Mutations in a nanobody designed against a Rubripirellula methyltransferase

The target was a ubiquinone/menaquinone biosynthesis methyltransferase from Rubripirellula, possibly a single domain of the protein. The site consisted of neighbouring strands and loops and the edge of a helix, with a mix of nonpolar and charged side chains. All structures and outcomes described here were computed, and none was tested experimentally.

Target sequence: MVGVNGYDRIARFYRVMEWAAFGPHLNRSRVAILSDLPAVSRVLVLGDGDGRLLQRLCLEHPDATIVSVDQSPKMLELQRRRVKAIGGEDRAEWIQCDAIDFSPEPGRFDLLVTAYFLDCFTESQLETNLTKWLAGVRDGGCWYVVEFTRPASKLQRVVADPILWMMHAFFRWQTGLPNRSLVDLNPILGRLPIRMVKRQTRFCGMMTSRIYAKMPLTSSP

Starting nanobody, 124 residues: QVQLQESGGGLVQAGESLRLSCAASGGNLSRYVMGWFRQAPGKEREFVASIEWSDGTTYAMDFVKGRFTISRDNSKNTLYLQMNSLKPEDTAVYYCAAGFRNVPPGDERFYWYWGQGTQVTVSS

In silico complex, binder last:
Amino acid sequence: MVGVNGYDRIARFYRVMEWAAFGPHLNRSRVAILSDLPAVSRVLVLGDGDGRLLQRLCLEHPDATIVSVDQSPKMLELQRRRVKAIGGEDRAEWIQCDAIDFSPEPGRFDLLVTAYFLDCFTESQLETNLTKWLAGVRDGGCWYVVEFTRPASKLQRVVADPILWMMHAFFRWQTGLPNRSLVDLNPILGRLPIRMVKRQTRFCGMMTSRIYAKMPLTSSP
Amino acid sequence: QVQLQESGGGLVQAGESLRLSCAASGGNLSRYVMGWFRQAPGKEREFVASIEWSDGTTYAMDFVKGRFTISRDNSKNTLYLQMNSLKPEDTAVYYCAAGFRNVPPGDERFYWYWGQGTQVTVSS
């Protein structure tokens, strides 16, 4: 039986392995197609964590103002420090809030950013909250999404499925959350007024960056 | 990323013709609607005409119908605006833009990519 110290060593080993396996690729996917975004003035970022994407947004869009929502005060402090280091703090606002409780003003933003964020939620939570979050994006605005994905290619799945399984097992162990598998976003996304503009995959198809355009709502009786 | 560069602007006399060109690079244009907008001094930018890149379907505002013709050349990735019977009120900076299909025509909100503009001046 592995004792408390044994679990501690195993947990640290997996964190080191996760860092070694994903560190550079996570960030590369996070920023992979940011340069393909149109010019934006008002940006909403949900759950960016340590602020690397937030910092890059500040650099690439120097006239943009950014609202960053995160539940973790430690992550908000890291974000603030990264943005301050490049002189962008006057253009950013940090809100400590659970994203499920956050309701953006309709049409307020040109861009919504969710990087490695959507897999924190169940299918039911996404059905309810994606509509609410996207309502904050104006017509003709955009949504930048980065997520873990299961590759379409069977050859890539040979590599990806064991890694995704280990990731899921590690995440469940670390958080104590119930069984967490990748949510199939397609049915949910198909009901949203969005159109995919660009997609790029990395790391054997396991990491996918997407840009969506917010379309006008079709009229419906 | 689509990049757009206009050319062909200049000074002309009323009644004359001018052809504007917009060279596009980067990406597959068949997913886009290409359009011309113009901005006269002291006025808001206004839509002129658009063309669906994939099938060549055009849409133009009434104030330029019969005078302006939008066209494209797939082999050169180039959009054109043939402007005939020019009037002094046509004086403006003309912008080439790329936008999304299946949205209200001429709605500037859905054009993501823009050129820097070319000046057209029509003297009387």

Residues are numbered sequentially along each chain, not by an antibody scheme. All mutations were in the nanobody, and each mutant was built from and compared with the working design, the best one up to that point. Initially, CDR1 residue R31 hydrogen-bonded to the backbone of target M196 and V197, and CDR3 supplied the other main contacts.

The first mutant combined R101->E, N102->E and F110->R in CDR3. The backbone of R101 had hydrogen-bonded to target R195, which N102 grazed, and F110 had rested on target D139, G140, M215 and P216. The modelled interface deteriorated sharply, and no reliable pose emerged. Putting a charge in place of a ring on a partly nonpolar patch may have been costly, but the three effects could not be separated.

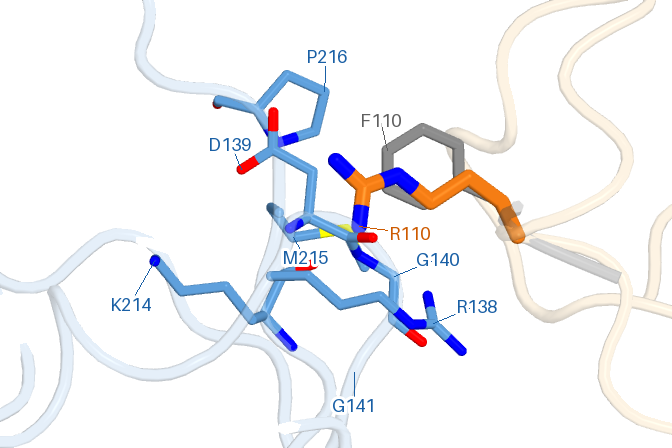
F110->R overlaid on the working design's pose near target D139, G140, M215 and P216, with the old side chain gray, the new one orange and target residues blue. Here and below, any dashes link polar atoms that lie close in one sampled model; a bond that most other predictions lack is treated as absent in the text.

F110->S, made alone, exchanged the same ring for a small polar side chain. This mutant was predicted to bind much worse and could not be placed with confidence. Serine probably covered too little of target M215 and P216, suggesting that the ring was an anchor.

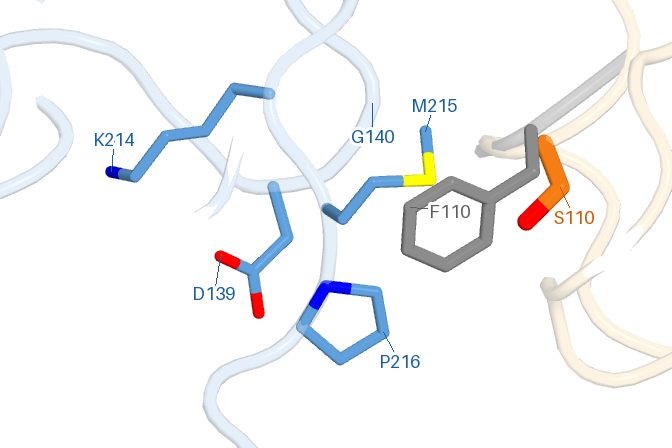
F110->S overlaid on the working design's pose near target G140, M215 and P216.

Another mutant carried F100->W, R101->Y and R109->K. F100 had lain against target V197, A213 and M215, R101 had made its backbone bond to target R195, and R109 had formed a salt bridge with target D139. Predicted binding was worse, with no dependable pose. The larger tryptophan may have fitted poorly, although the other mutations could also have contributed.

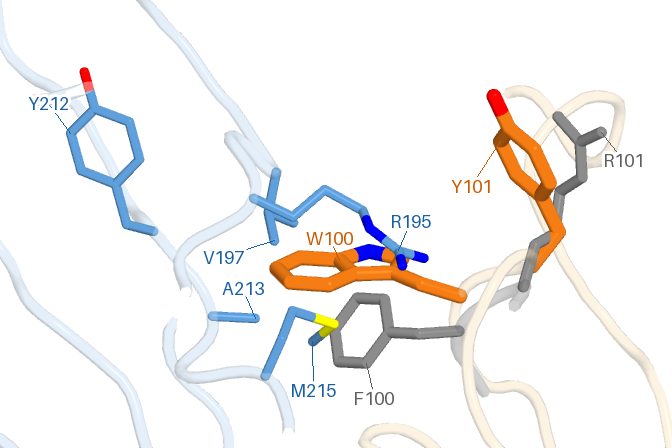
F100->W and R101->Y overlaid on the working design's pose near target R195, V197, A213 and M215.

Y32->I in CDR1 was combined with P104->Y and R109->T. Y32 and P104 had only brushed target V197 and P216, respectively, while R109 had paired with target D139. The result was a large deterioration in the modelled interface, leaving the pose uncertain. Threonine lacks arginine's reach and charge, and removing proline may have loosened CDR3; either could have mattered.

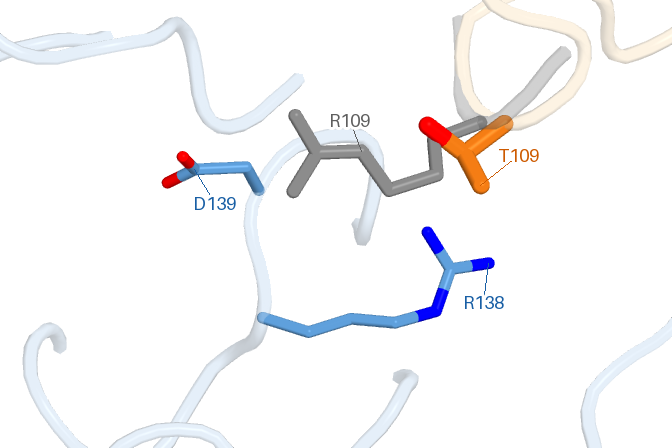
R109->T overlaid on the working design's pose near target R138 and D139.

Y32->K, P104->I and F110->Q changed the same two marginal contacts along with the ring on target M215 and P216. Binding was predicted to be far worse, and no convincing pose was found. This agreed with the serine result at position 110, although glutamine was not tested alone.

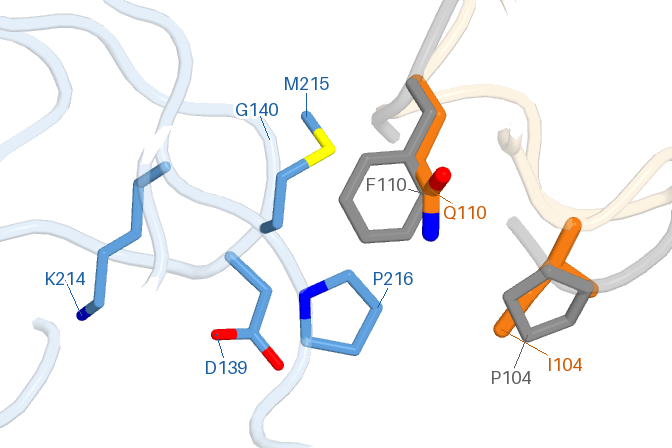
F110->Q and P104->I overlaid on the working design's pose near target G140, M215 and P216.

The next mutant contained V33->A, N102->V and V103->G. V33 had no consistent target contact, N102 had grazed target R195, and V103 had lightly touched target R195, M215 and P216. The modelled interface improved, and this mutant became the working design. V102 packed against target R195, G103 only skimmed target M215, and A33 still made no steady contact. Valine may have suited the nonpolar stem of the arginine, and glycine may have let the loop settle differently, but no mutation could be credited individually.

The pose also shifted. Nanobody Q1 reached target A39, and R31 gave up its bond to target V197, forming a salt bridge with target D36 close to the positive target K198. F100 left target M215, and R101 lost its bond to target R195.

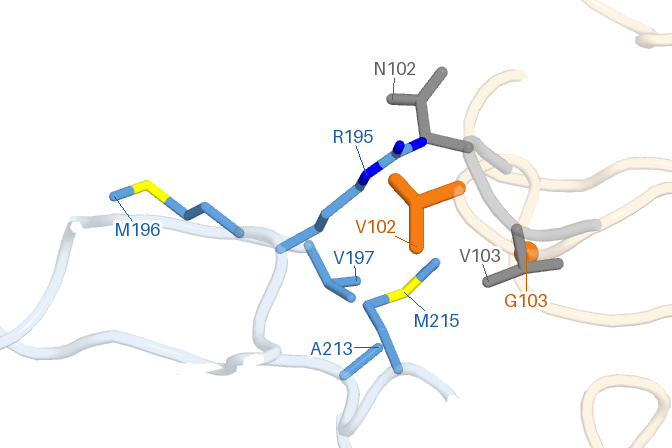
N102->V and V103->G near target R195, V197 and M215, with the previous nanobody overlaid on the new pose.

V102->Y, R109->K and F110->R were then introduced together. V102 had packed on target R195, R109 had engaged target R138 and D139, and F110 now lay on target G140, K214, M215 and P216. The mutant was predicted to bind much worse and lacked a trustworthy pose. Loss of the ring was again a plausible cause, with the bulk of tyrosine at 102 another possibility.

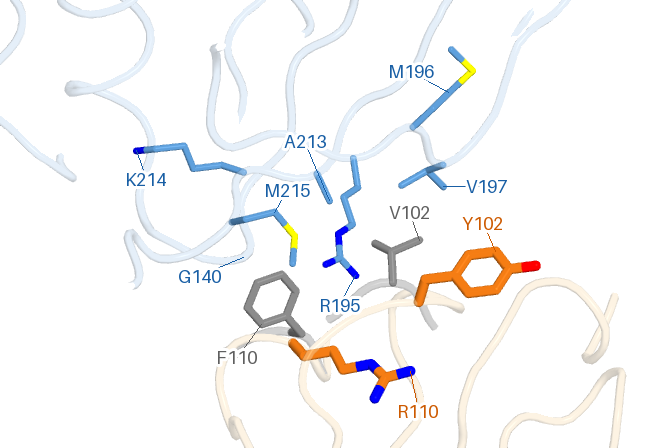
V102->Y and F110->R overlaid on the working design's pose near target G140, R195, K214 and M215.

The reversion V102->N, at the contact with target R195, was combined with W112->L and Y113->D. W112 had spread across target P38, A39, V40, D110, R138, G141 and C142, and Y113 had leaned on target P38. The modelled interface deteriorated severely, and its geometry became unreliable. Because asparagine at 102 had been compatible with the starting pose, losing the two aromatic rings seemed the likelier cause.

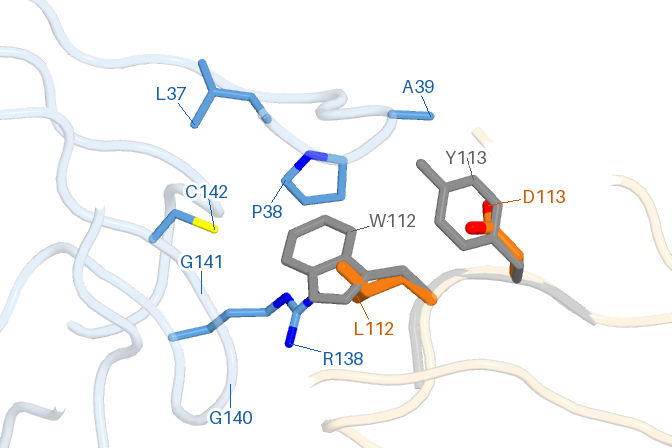
W112->L and Y113->D overlaid on the working design's pose near target P38, A39, G141 and C142.

N28->T altered a CDR1 residue that had no stable contact with the target. Predicted binding was essentially unchanged, and the mutation was not kept. Threonine made no stable contact either, which probably explained the lack of effect.

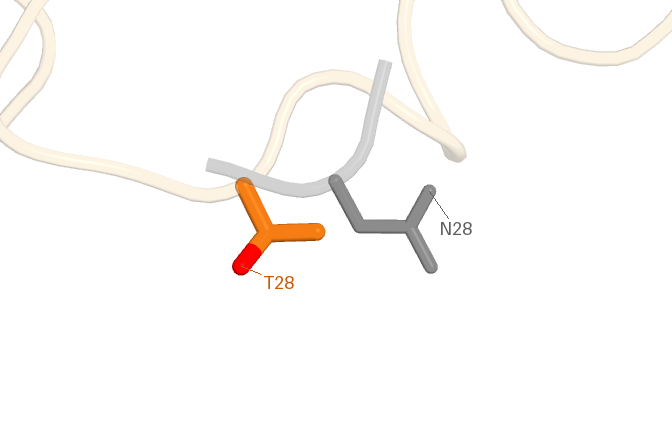
N28->T, with no target residue close enough to be drawn.

A further mutant combined R31->T, R109->F and W112->E. The two arginines had formed salt bridges with target D36 and D139, respectively, and W112 had covered the patch around target P38 and C142. Predicted binding fell steeply, and no pose could be assigned confidently. A charged glutamate seemed a poor substitute for the broad tryptophan ring, although both salt bridges were removed at the same time.

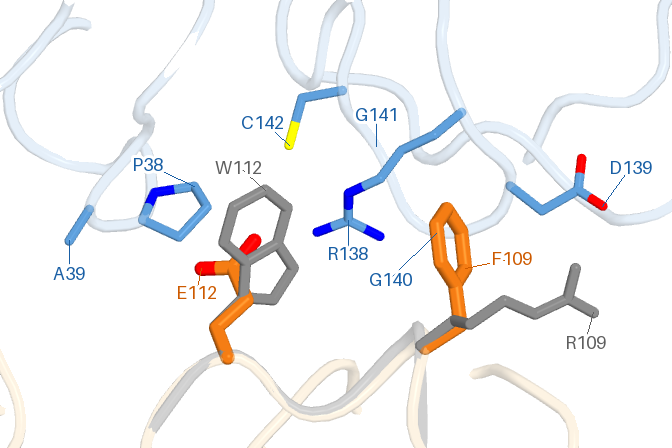
W112->E and R109->F overlaid on the working design's pose near target P38, R138, D139 and C142.

F100->V shrank a side chain that had contacted target P38, C142, V197 and A213. On its own, it caused the modelled interface to deteriorate greatly. Valine reached only target V197. Nanobody W112 picked up target V197 and I211 and Q1 traded target A39 for a bond to the L37 backbone, while R31 lost its salt bridge and F110 left target K214. Valine was apparently too small to bridge this nonpolar patch, and the rearrangement did not compensate.

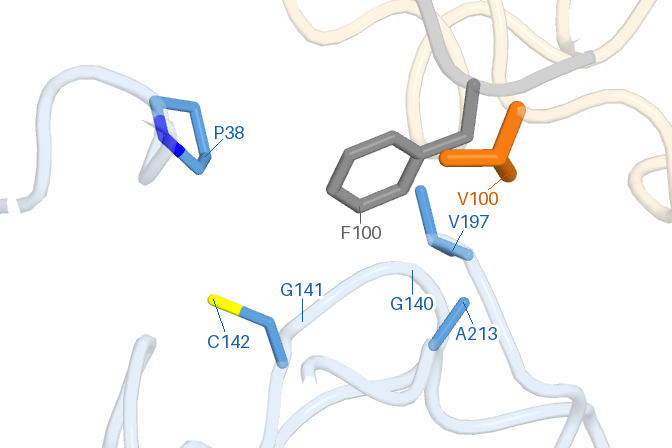
F100->V near target P38, C142, V197 and A213.

R31->L replaced the arginine that had paired with target D36 while sitting close to target K198. The mutant was predicted to bind much better and became the working design. Leucine packed against target D36, V197 and K198, and nanobody Y113 gained contact with target A39. Relief of repulsion from the lysine, together with the added nonpolar packing, probably outweighed the lost salt bridge.

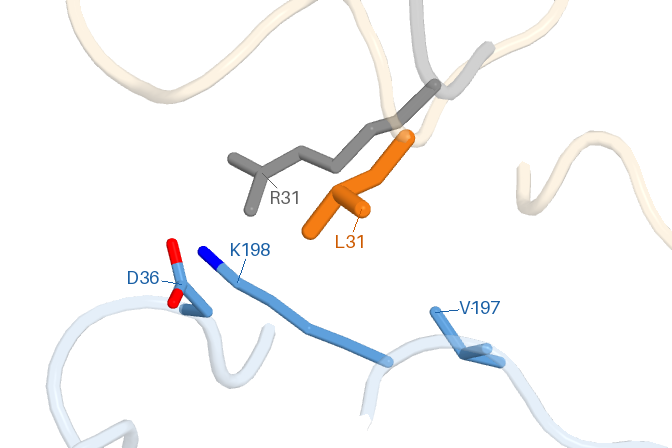
R31->L near target D36, V197 and K198.

R109->K was next made alone. The arginine had a backbone hydrogen bond with target R138, as well as packing and a salt bridge with target D139. The modelled interface stayed about the same, and arginine was retained. Lysine kept the hydrogen bond and packing but lost the salt bridge, suggesting that this charge pair added little in the current pose.

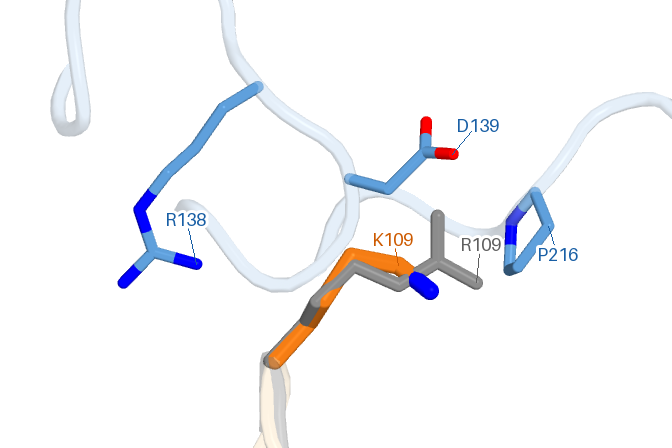
R109->K near target R138, D139 and P216.

F100->K put a flexible, charged side chain in place of the ring on target P38, C142 and V197. Binding was predicted to be far worse, with no credible pose. Like valine, lysine presumably could not reproduce the ring's packing, and it also brought a charge to a nonpolar surface.

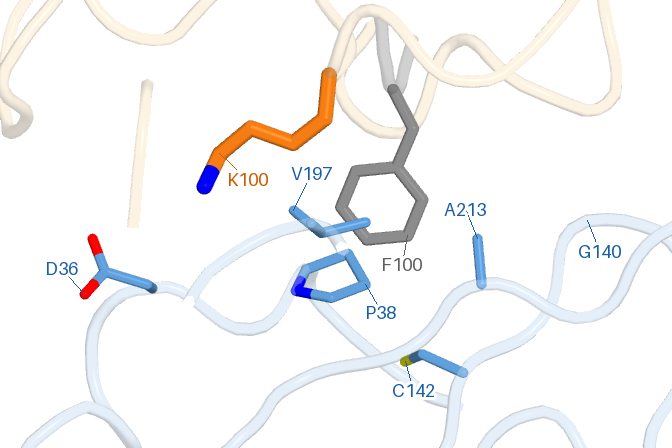
F100->K near target P38, C142, V197 and A213.

N28->S, L31->F and P104->L were made together. N28 now grazed target D36 and K198, L31 packed on target D36, V197 and K198, and P104 brushed target M215. The modelled interface deteriorated. S28 had no steady contact and F31 lost target K198, although L104 gained packing on target M215 and P216. A poorer fit at 31 or a less rigid CDR3 may have been responsible, but the contacts did not settle the cause.

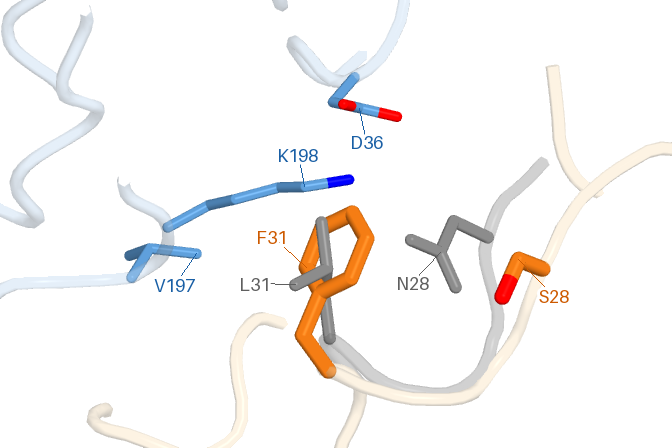
L31->F and N28->S near target D36, V197 and K198.

The best design overall carried R31->L, V33->A, N102->V and V103->G. It had a confidently modelled interface and was predicted to bind far better than the starting nanobody.

Final sequence: QVQLQESGGGLVQAGESLRLSCAASGGNLSLYAMGWFRQAPGKEREFVASIEWSDGTTYAMDFVKGRFTISRDNSKNTLYLQMNSLKPEDTAVYYCAAGFRVGPPGDERFYWYWGQGTQVTVSS

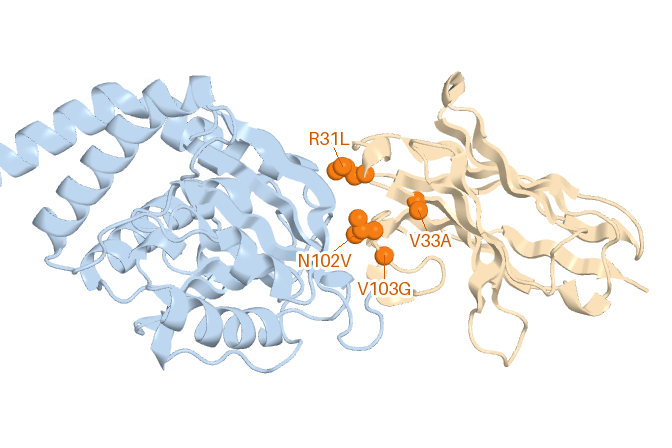
The final complex, with the target pale blue, the nanobody pale orange and side chains that differ from the start shown as orange spheres.

For this target, the predictions favored an aromatic core in CDR3: nanobody F100 on target P38, C142 and V197, and F110 on target M215 and P216. Beside them, W112 and Y113 covered the target loop at P38 and A39, though both were changed only in combinations. Leucine was favored over arginine at nanobody position 31, where acidic and basic target residues lay side by side. V102 against target R195 was favored as part of a set with A33 and G103. At nanobody position 109, either arginine or lysine maintained contact with target R138 and D139. The predictions argued against smaller or charged replacements for the core rings, and against keeping a salt bridge at the price of a like charge next to target K198.